Q: Which surface of the target does the binder cover?

A: It covers a patch of helices and neighbouring loops on a receiver box response regulator from Natrialbaceae, possibly one domain of the full protein. All structures and outcomes here come from computation, not measurement.

Q: The target sequence is: MQVLVAEDDEHINEMLVYRLETAGYDVISFQNGDECWEYLKDTDEPPDALLLDVMMPGMDGFDVLRRLREYDFDPEPAVIIVSGRGLEQDVLTGFDLGVDDYVTKPFSPSEVVARLRRILQ

The starting minibinder, 65 residues long, is: PTRKQRIEALIDKTAKRLVFFIRTGASEELIQILLKFYRELLVDLRRVIERIRNGFPDPPDPAAQ

A model of the two together, with the target as the first chain:
């Protein structure tokens, strides 16, 4: 199974890639939403799930999600939103976009893996 | 690299990053995430060392490419 990670902090990004690969996922990662979206629209093999940080420079996580849902992949990837502050607002924003789960910062790497496994199995 | 070797390298790298971020006043959020990761790596290392002591091989890290 392939997981896409979009996280602008290089240290958190590297950590997530390591933990997810160790959990047995194939991982592709981006540090900004624009590059993330360019990949998604050009790929023949969309990921099974996305882990999207809300706060990214340029196109933010909800911008990517909105485009993803409008693009109408089959099957649609599962989406976990990573929320910093304002989780309540992020839940409201994500409700109509079909967000599968939310993770709040600060999070543990094991929490992310556990939520991802639940969604994908 | 073996799973043990990769975990040891990540522990060293993460510890150096934590020291730098604490000294420079990086965000509490970043520091807490990396602390949680550091603690998990220490647990992982303990588990790998215990397996080796009990005679199991130390396989290549599945994340290593």
């Amino acid at each position: 199974m392939q997981v896409l990670v979009a996280e602008d902090d290089e240290h958190i990004n590297e950590m997530l890639v390591y933990r997810l690969e160790t959990a047995g996922y194939d991982v592709i990662s981006f540090q900004n939403g624009d590059e993330c979206w360019e990949y998604l629209k050009d790929t023949d093999e969309p990921p099974d799930a996305l882990l999207l940080d809300v706060m990214m420079p340029g196109m933010d996580g909800f911008d990517v999600l909105r485009r993803l849902r409008e693009y109408d992949f089959d099957p649609e990837p599962a989406v976990i939103i990573v929320s910093g502050r304002g989780l309540e607002q992020d839940v409201l924003t994500g409700f109509d976009l079909g967000v599968d789960d939310y993770v709040t910062k600060p999070f543990s790497p094991s929490e992310v893996v556990a939520r991802l496994r639940r969604i994908l199995q | 690299p073996t799973r043990k070797q990769r975990i040891e390298a990540l522990i060293d790298k993460t510890a150096k990053r934590l020291v730098f971020f604490i000294r420079t006043g990086a965000s509490e959020e970043l520091i807490q995430i990396l602390l949680k990761f550091y603690r998990e790596l220490l647990v992982d290392l303990r588990r790998v060392i215990e397996r080796i002591r009990n005679g199991f091989p130390d396989p290549p890290d599945p994340a290593a490419q």

How do they meet?

A: The binder's first helix lies along target His11, Glu14 and Tyr18. Its second helix reaches the same stretch, including Ile12, Met15 and Arg19, and also the target segment from Lys105 to Ser110. Each round makes replacements in the parent sequence, meaning the best binder so far.

Q: What is the verdict on Phe37Met: tighter, looser or the same?

A: Looser, by prediction, so the parent sequence stands. In the binder's second helix, Phe37 sits against target Met15, Tyr18 and Pro109. The variant cannot be placed reliably, which suggests that flexible methionine fills this hydrophobic site less well than a broad ring.

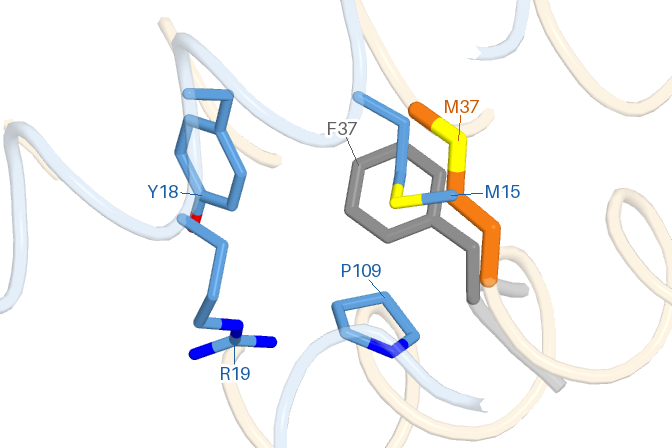
Phe37Met beside target Met15, Tyr18, Arg19 and Pro109, with the old side chain gray, the new one orange and target residues blue. Only one of the repeated predictions is pictured each time, with dashes for its possible hydrogen bonds; only those that persist from model to model count as bonds in the text.

Q: Might Arg17Ala be expected to bind more poorly?

A: Yes, poorer binding is expected, and arginine stays. From the first helix, Arg17 leans on and hydrogen-bonds to target His11, and forms a salt bridge with target Glu14. Alanine is probably too short to reach either, though the variant's placement is uncertain.

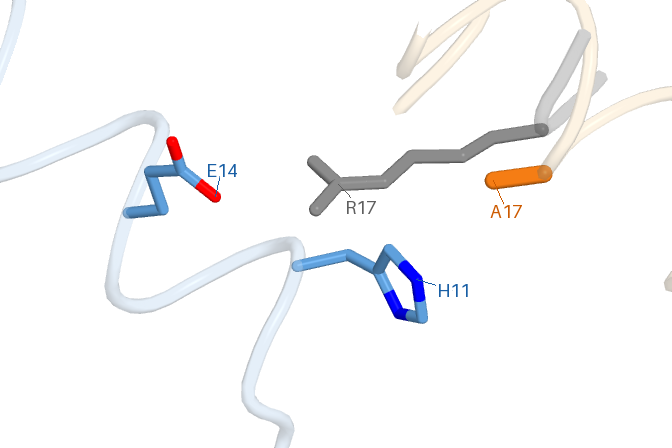
Arg17Ala with target His11 and Glu14.

Q: How does Glu29Gln alter recognition of the target?

A: Predicted recognition is about the same, so the replacement is not kept. This second-helix position gives up its salt bridge with target Lys105 but still touches it, and gains a hydrogen bond to the backbone of target Gly84. The changes may offset each other.

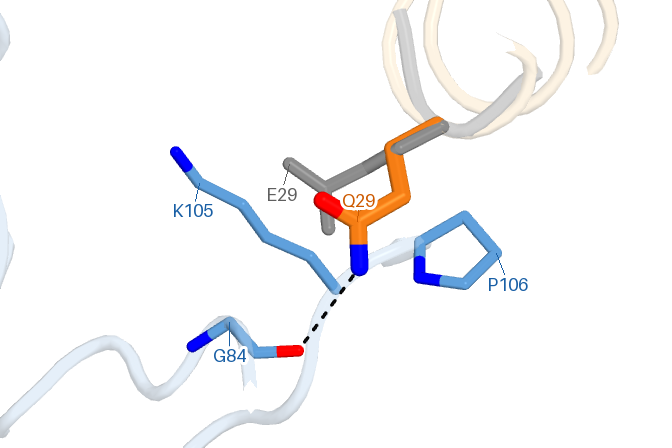
Glu29Gln with target Gly84, Lys105 and Pro106.

Q: Is Ala63Arg bad news for binding?

A: No, the prediction is neutral, and alanine stays. This binder loop position already touches target Glu21, and arginine adds a salt bridge there. Meanwhile binder Arg17 loses its hydrogen bond to target His11, perhaps cancelling any benefit.

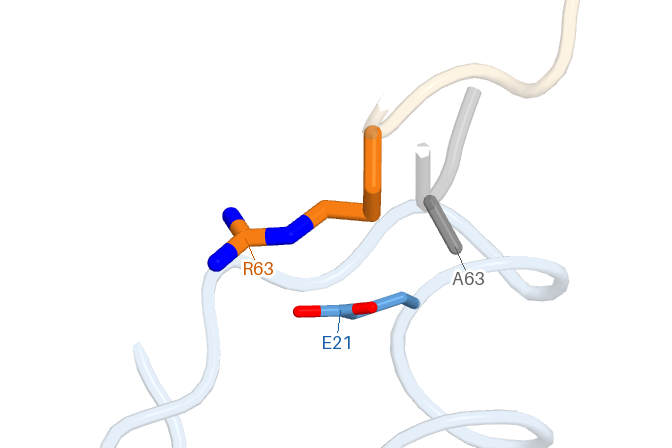
Ala63Arg with target Glu21, the old binder laid onto the new pose.

Q: Tighter, looser or the same with Lys36Glu?

A: About the same in the model, leaving the parent sequence unchanged. Lys36, in the second helix, lies along target Pro106, Phe107 and Ser108, while glutamate reaches only Ser108. Binder Arg17 also loses its hydrogen bond to target His11, and binder Ile33 its contact with target Met15. The contacts do not explain why these losses are tolerated.

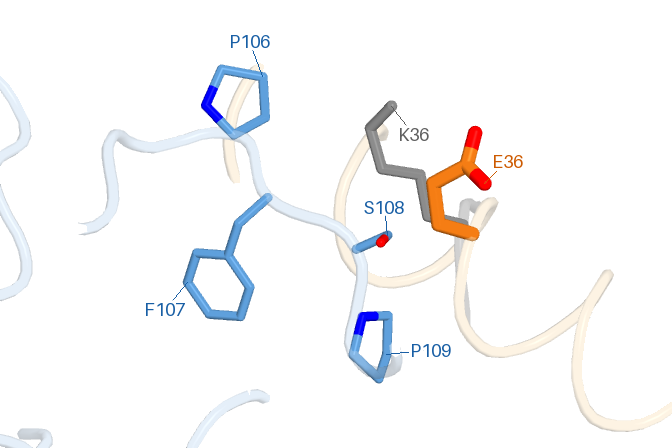
Lys36Glu with target Pro106, Phe107, Ser108 and Pro109.

Q: Should Arg6Tyr weaken binding?

A: No, similar binding is expected, and arginine remains. Either side chain at this first-helix position rests against target Tyr18, so the ring apparently offers no advantage.

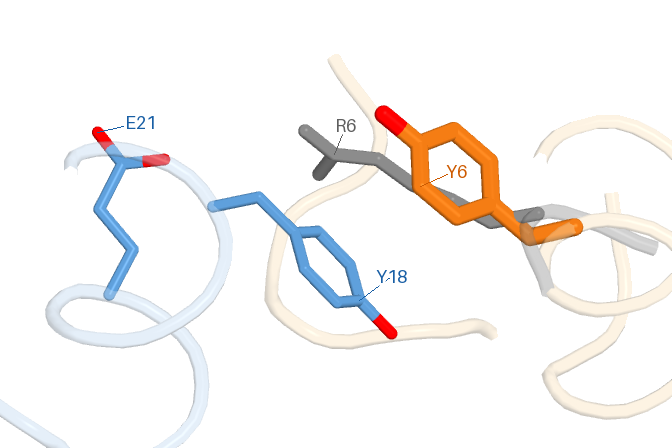
Arg6Tyr with target Tyr18 and Glu21.

Q: What does Glu40Asp do to recognition?

A: Recognition is predicted to worsen, so glutamate stays. Glu40, in the second helix, forms a salt bridge with target Arg19, touches target Pro109 and Ser110, and hydrogen-bonds to that serine's side chain and backbone. The variant has no dependable bound structure. Aspartate keeps the charge but is one carbon shorter, so reach seems to matter.

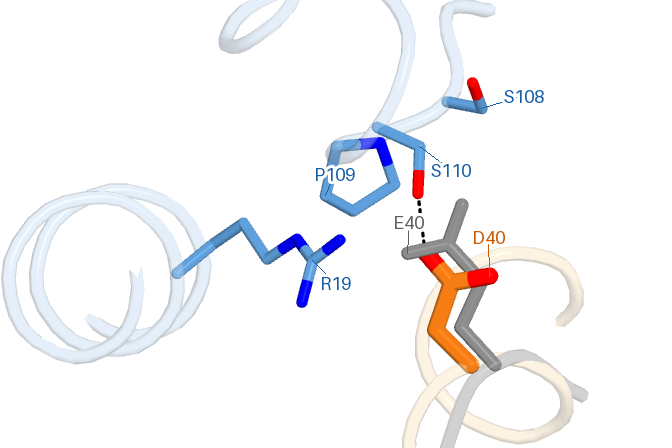
Glu40Asp with target Arg19, Ser108, Pro109 and Ser110.

Q: Does Arg17Asn/Lys36Asn spell trouble?

A: No, predicted binding improves, and this becomes the parent sequence. Binder Asn17 only grazes target His11, giving up arginine's hydrogen bond and salt bridge. Binder Asn36 keeps contact with target Ser108 and trades lysine's other packing for a hydrogen bond to the backbone of target Phe107. A short amide plausibly suits exposed loop backbone, but neither replacement can be credited alone.

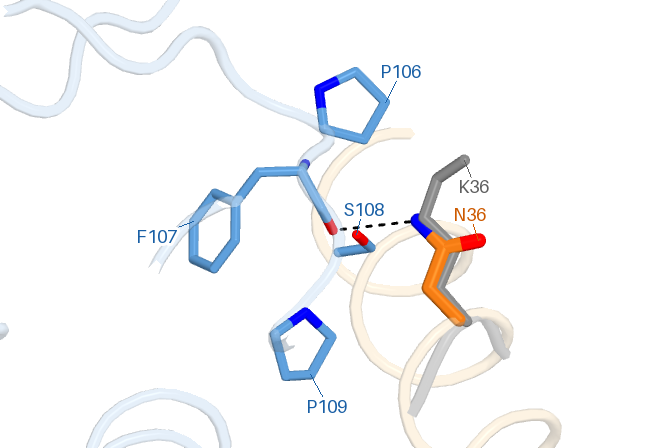
Lys36Asn with target Pro106, Phe107, Ser108 and Pro109.

Q: What is the verdict on Leu30Ile/Glu40Ile?

A: Far looser, by prediction, and neither is kept. Both lie in the second helix, where Leu30 touches target Ile12, and the variant cannot be positioned with confidence. Isoleucine cannot reproduce Glu40's polar bonds to target Arg19 and Ser110, a likely cost, although the altered branching at position 30 may contribute.

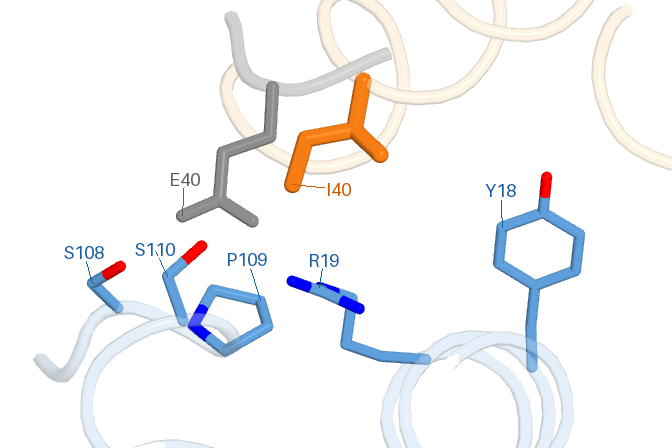
Glu40Ile with target Tyr18, Arg19, Ser108, Pro109 and Ser110.

Q: Might Arg6Gly bind more poorly?

A: No, binding is expected to be similar, and the parent sequence stands. Glycine loses arginine's contact with target Tyr18, but binder Arg3 now hydrogen-bonds to that tyrosine and binder Ala63 touches it, possibly compensating. Binder Ile33 also loses contact with target Met15.

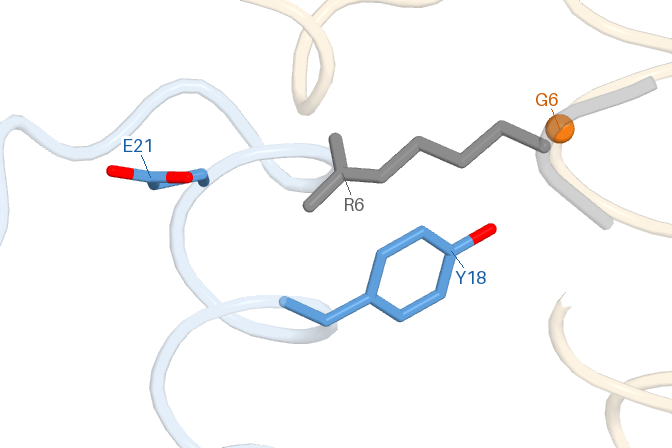
Arg6Gly with target Tyr18 and Glu21.

Q: How does Asn36Lys/Glu40Phe change recognition?

A: Predicted recognition is far worse, so both are dropped. No trustworthy complex emerges. The pair removes the side chains that bond to the target's Phe107 backbone, Arg19 and Ser110. Since the starting binder accommodates Lys36, suspicion falls on the bulky, uncharged Phe40, though this round does not separate them.

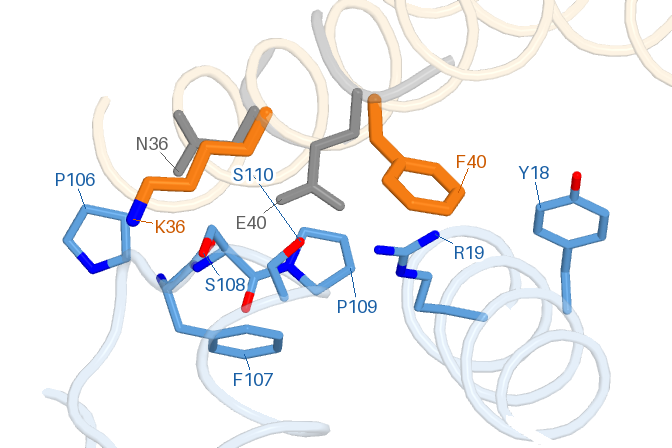
Asn36Lys/Glu40Phe laid onto the earlier design's pose, with target Tyr18, Arg19 and Pro106 through Ser110.

Q: Is Phe21Tyr bad for binding?

A: No, it is computed to be neutral, and phenylalanine stays. Phe21, in the first helix, rests on target His11, whereas tyrosine just brushes target Asp9. New hydrogen bonds from binder Asn17 to target His11 and binder Asp44 to target Tyr18 may make up the difference.

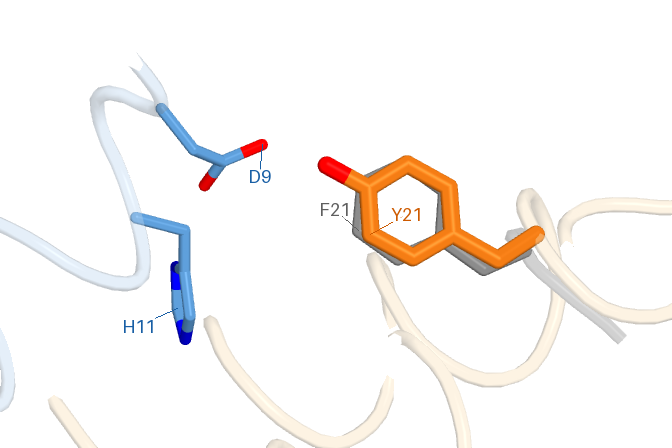
Phe21Tyr with target Asp9 and His11.

Q: Is Asp44Tyr tighter, looser or the same?

A: Much looser in the prediction, so aspartate remains. Asp44, a turn along the second helix from Glu40, makes its own salt bridge with target Arg19. The variant's binding arrangement is unresolved; lost charge, added bulk or both could be responsible.

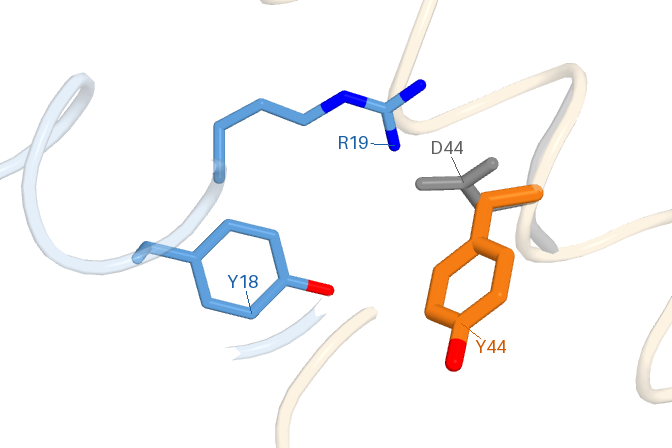
Asp44Tyr laid onto the earlier design's pose, with target Tyr18 and Arg19.

Q: Would Asn17Trp be expected to bind less well?

A: No, better binding is expected, and Trp17 enters the parent sequence. Where asparagine hardly reaches target His11, tryptophan lies against both His11 and Glu14. Its large ring probably covers more of this target helix, outweighing a lost contact between binder Leu34 and target His11.

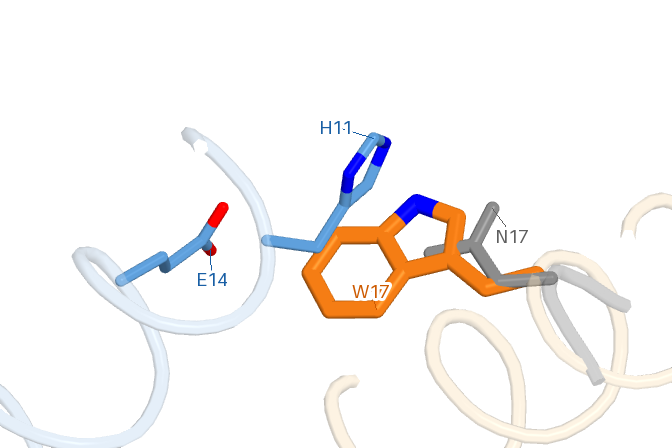
Asn17Trp with target His11 and Glu14.

Q: How does Ile33Asn/Glu40Ser affect recognition?

A: It worsens greatly in the model, and neither is carried forward. Ile33, in the second helix, nestles among target Ile12, Met15, Lys105, Pro106 and Phe107. Asparagine is polar for such a greasy site, and serine lacks Glu40's charge and reach. Either could hurt, and there is no reliable structure to consult.

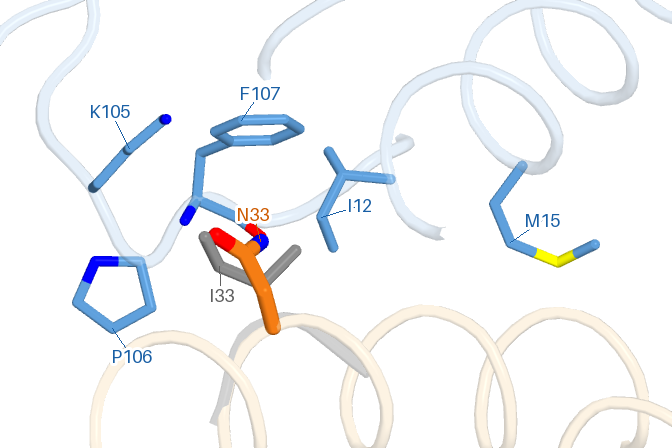
Ile33Asn with target Ile12, Met15, Lys105, Pro106 and Phe107.

Q: Is Leu10Met bad news?

A: No, predicted binding rises, and Met10 joins the parent sequence. Both side chains touch target Tyr18 from the first helix, so the contacts do not explain the gain. Flexible methionine may simply fit the ring more closely.

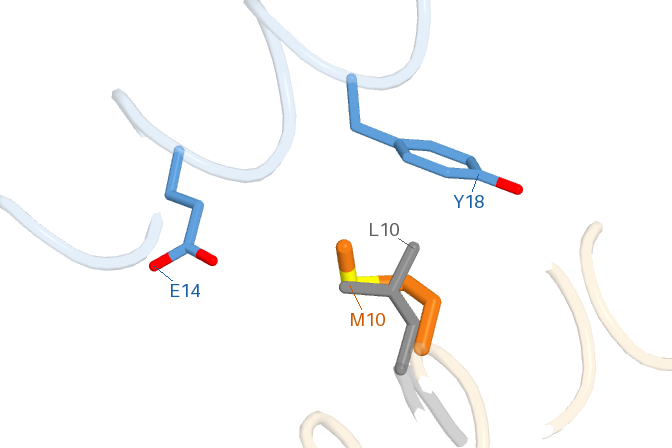
Leu10Met with target Glu14 and Tyr18.

Q: And the verdict on Ile33Met?

A: Predicted binding is about the same, so isoleucine stays. Methionine retains contact with target Ile12, Lys105, Pro106 and Phe107 but not Met15, while binder Leu34 gains contact with target Ile12. The site appears to accept either hydrophobic shape.

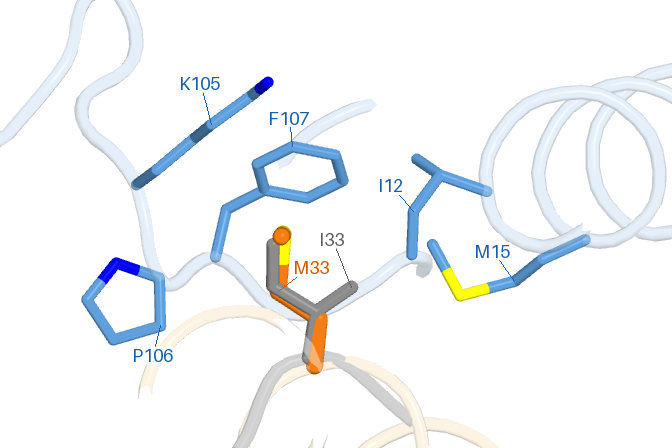
Ile33Met with target Ile12, Met15, Lys105, Pro106 and Phe107.

Q: Might Leu34Thr bind more poorly?

A: No, it is expected to bind better, and it becomes the parent sequence. Leu34, in the second helix, has no consistent target contact by this stage, whereas threonine meets target Met15. Binder Trp17 also reaches Met15, as binder Ile33 loses it. The smaller side chain may let its neighbours settle differently around that methionine.

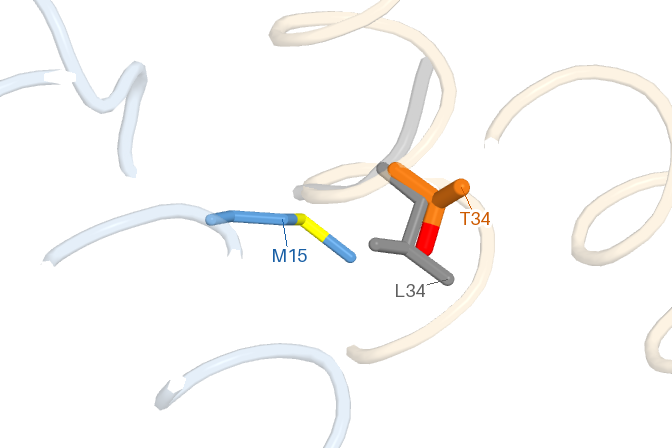
Leu34Thr with target Met15.

Q: Which design comes out best overall?

A: The one carrying Leu10Met/Arg17Trp/Leu34Thr/Lys36Asn. It is predicted to bind far better than the start, with a confidently modelled interface.

Its sequence is: PTRKQRIEAMIDKTAKWLVFFIRTGASEELIQITLNFYRELLVDLRRVIERIRNGFPDPPDPAAQ

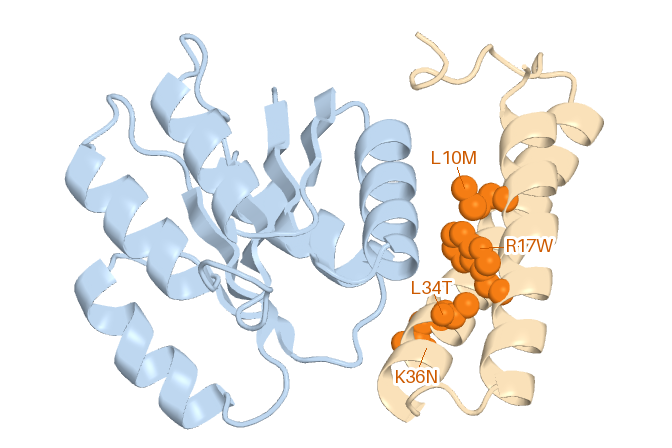
The whole final complex, with the target pale blue, the binder pale orange and side chains that differ from the start as orange spheres.

Q: What does this target want from a binder?

A: The predictions favor a hydrophobic centre with an acidic edge. In the centre, they favor binder Phe37 against target Met15, Tyr18 and Pro109, and isoleucine or methionine at binder position 33, between target Ile12 and the loop. At the edge, they favor binder Glu40 and Asp44 paired with target Arg19, the glutamate also reaching target Ser110.

Around these, the preferred binder residues are Trp17 across target His11, Glu14 and Met15, Met10 against target Tyr18, and the small Thr34 beside target Met15. Binder Asn36 bonds to the target's loop backbone, though its separate benefit is unknown. Binder positions 6, 21, 29 and 63 tolerate the replacements tried, without clear gain.

The predictions argue against methionine at binder position 37, alanine at 17 and tyrosine at 44. They also argue against replacing Glu40: every variant lacking it fares worse, even the one that keeps its charge.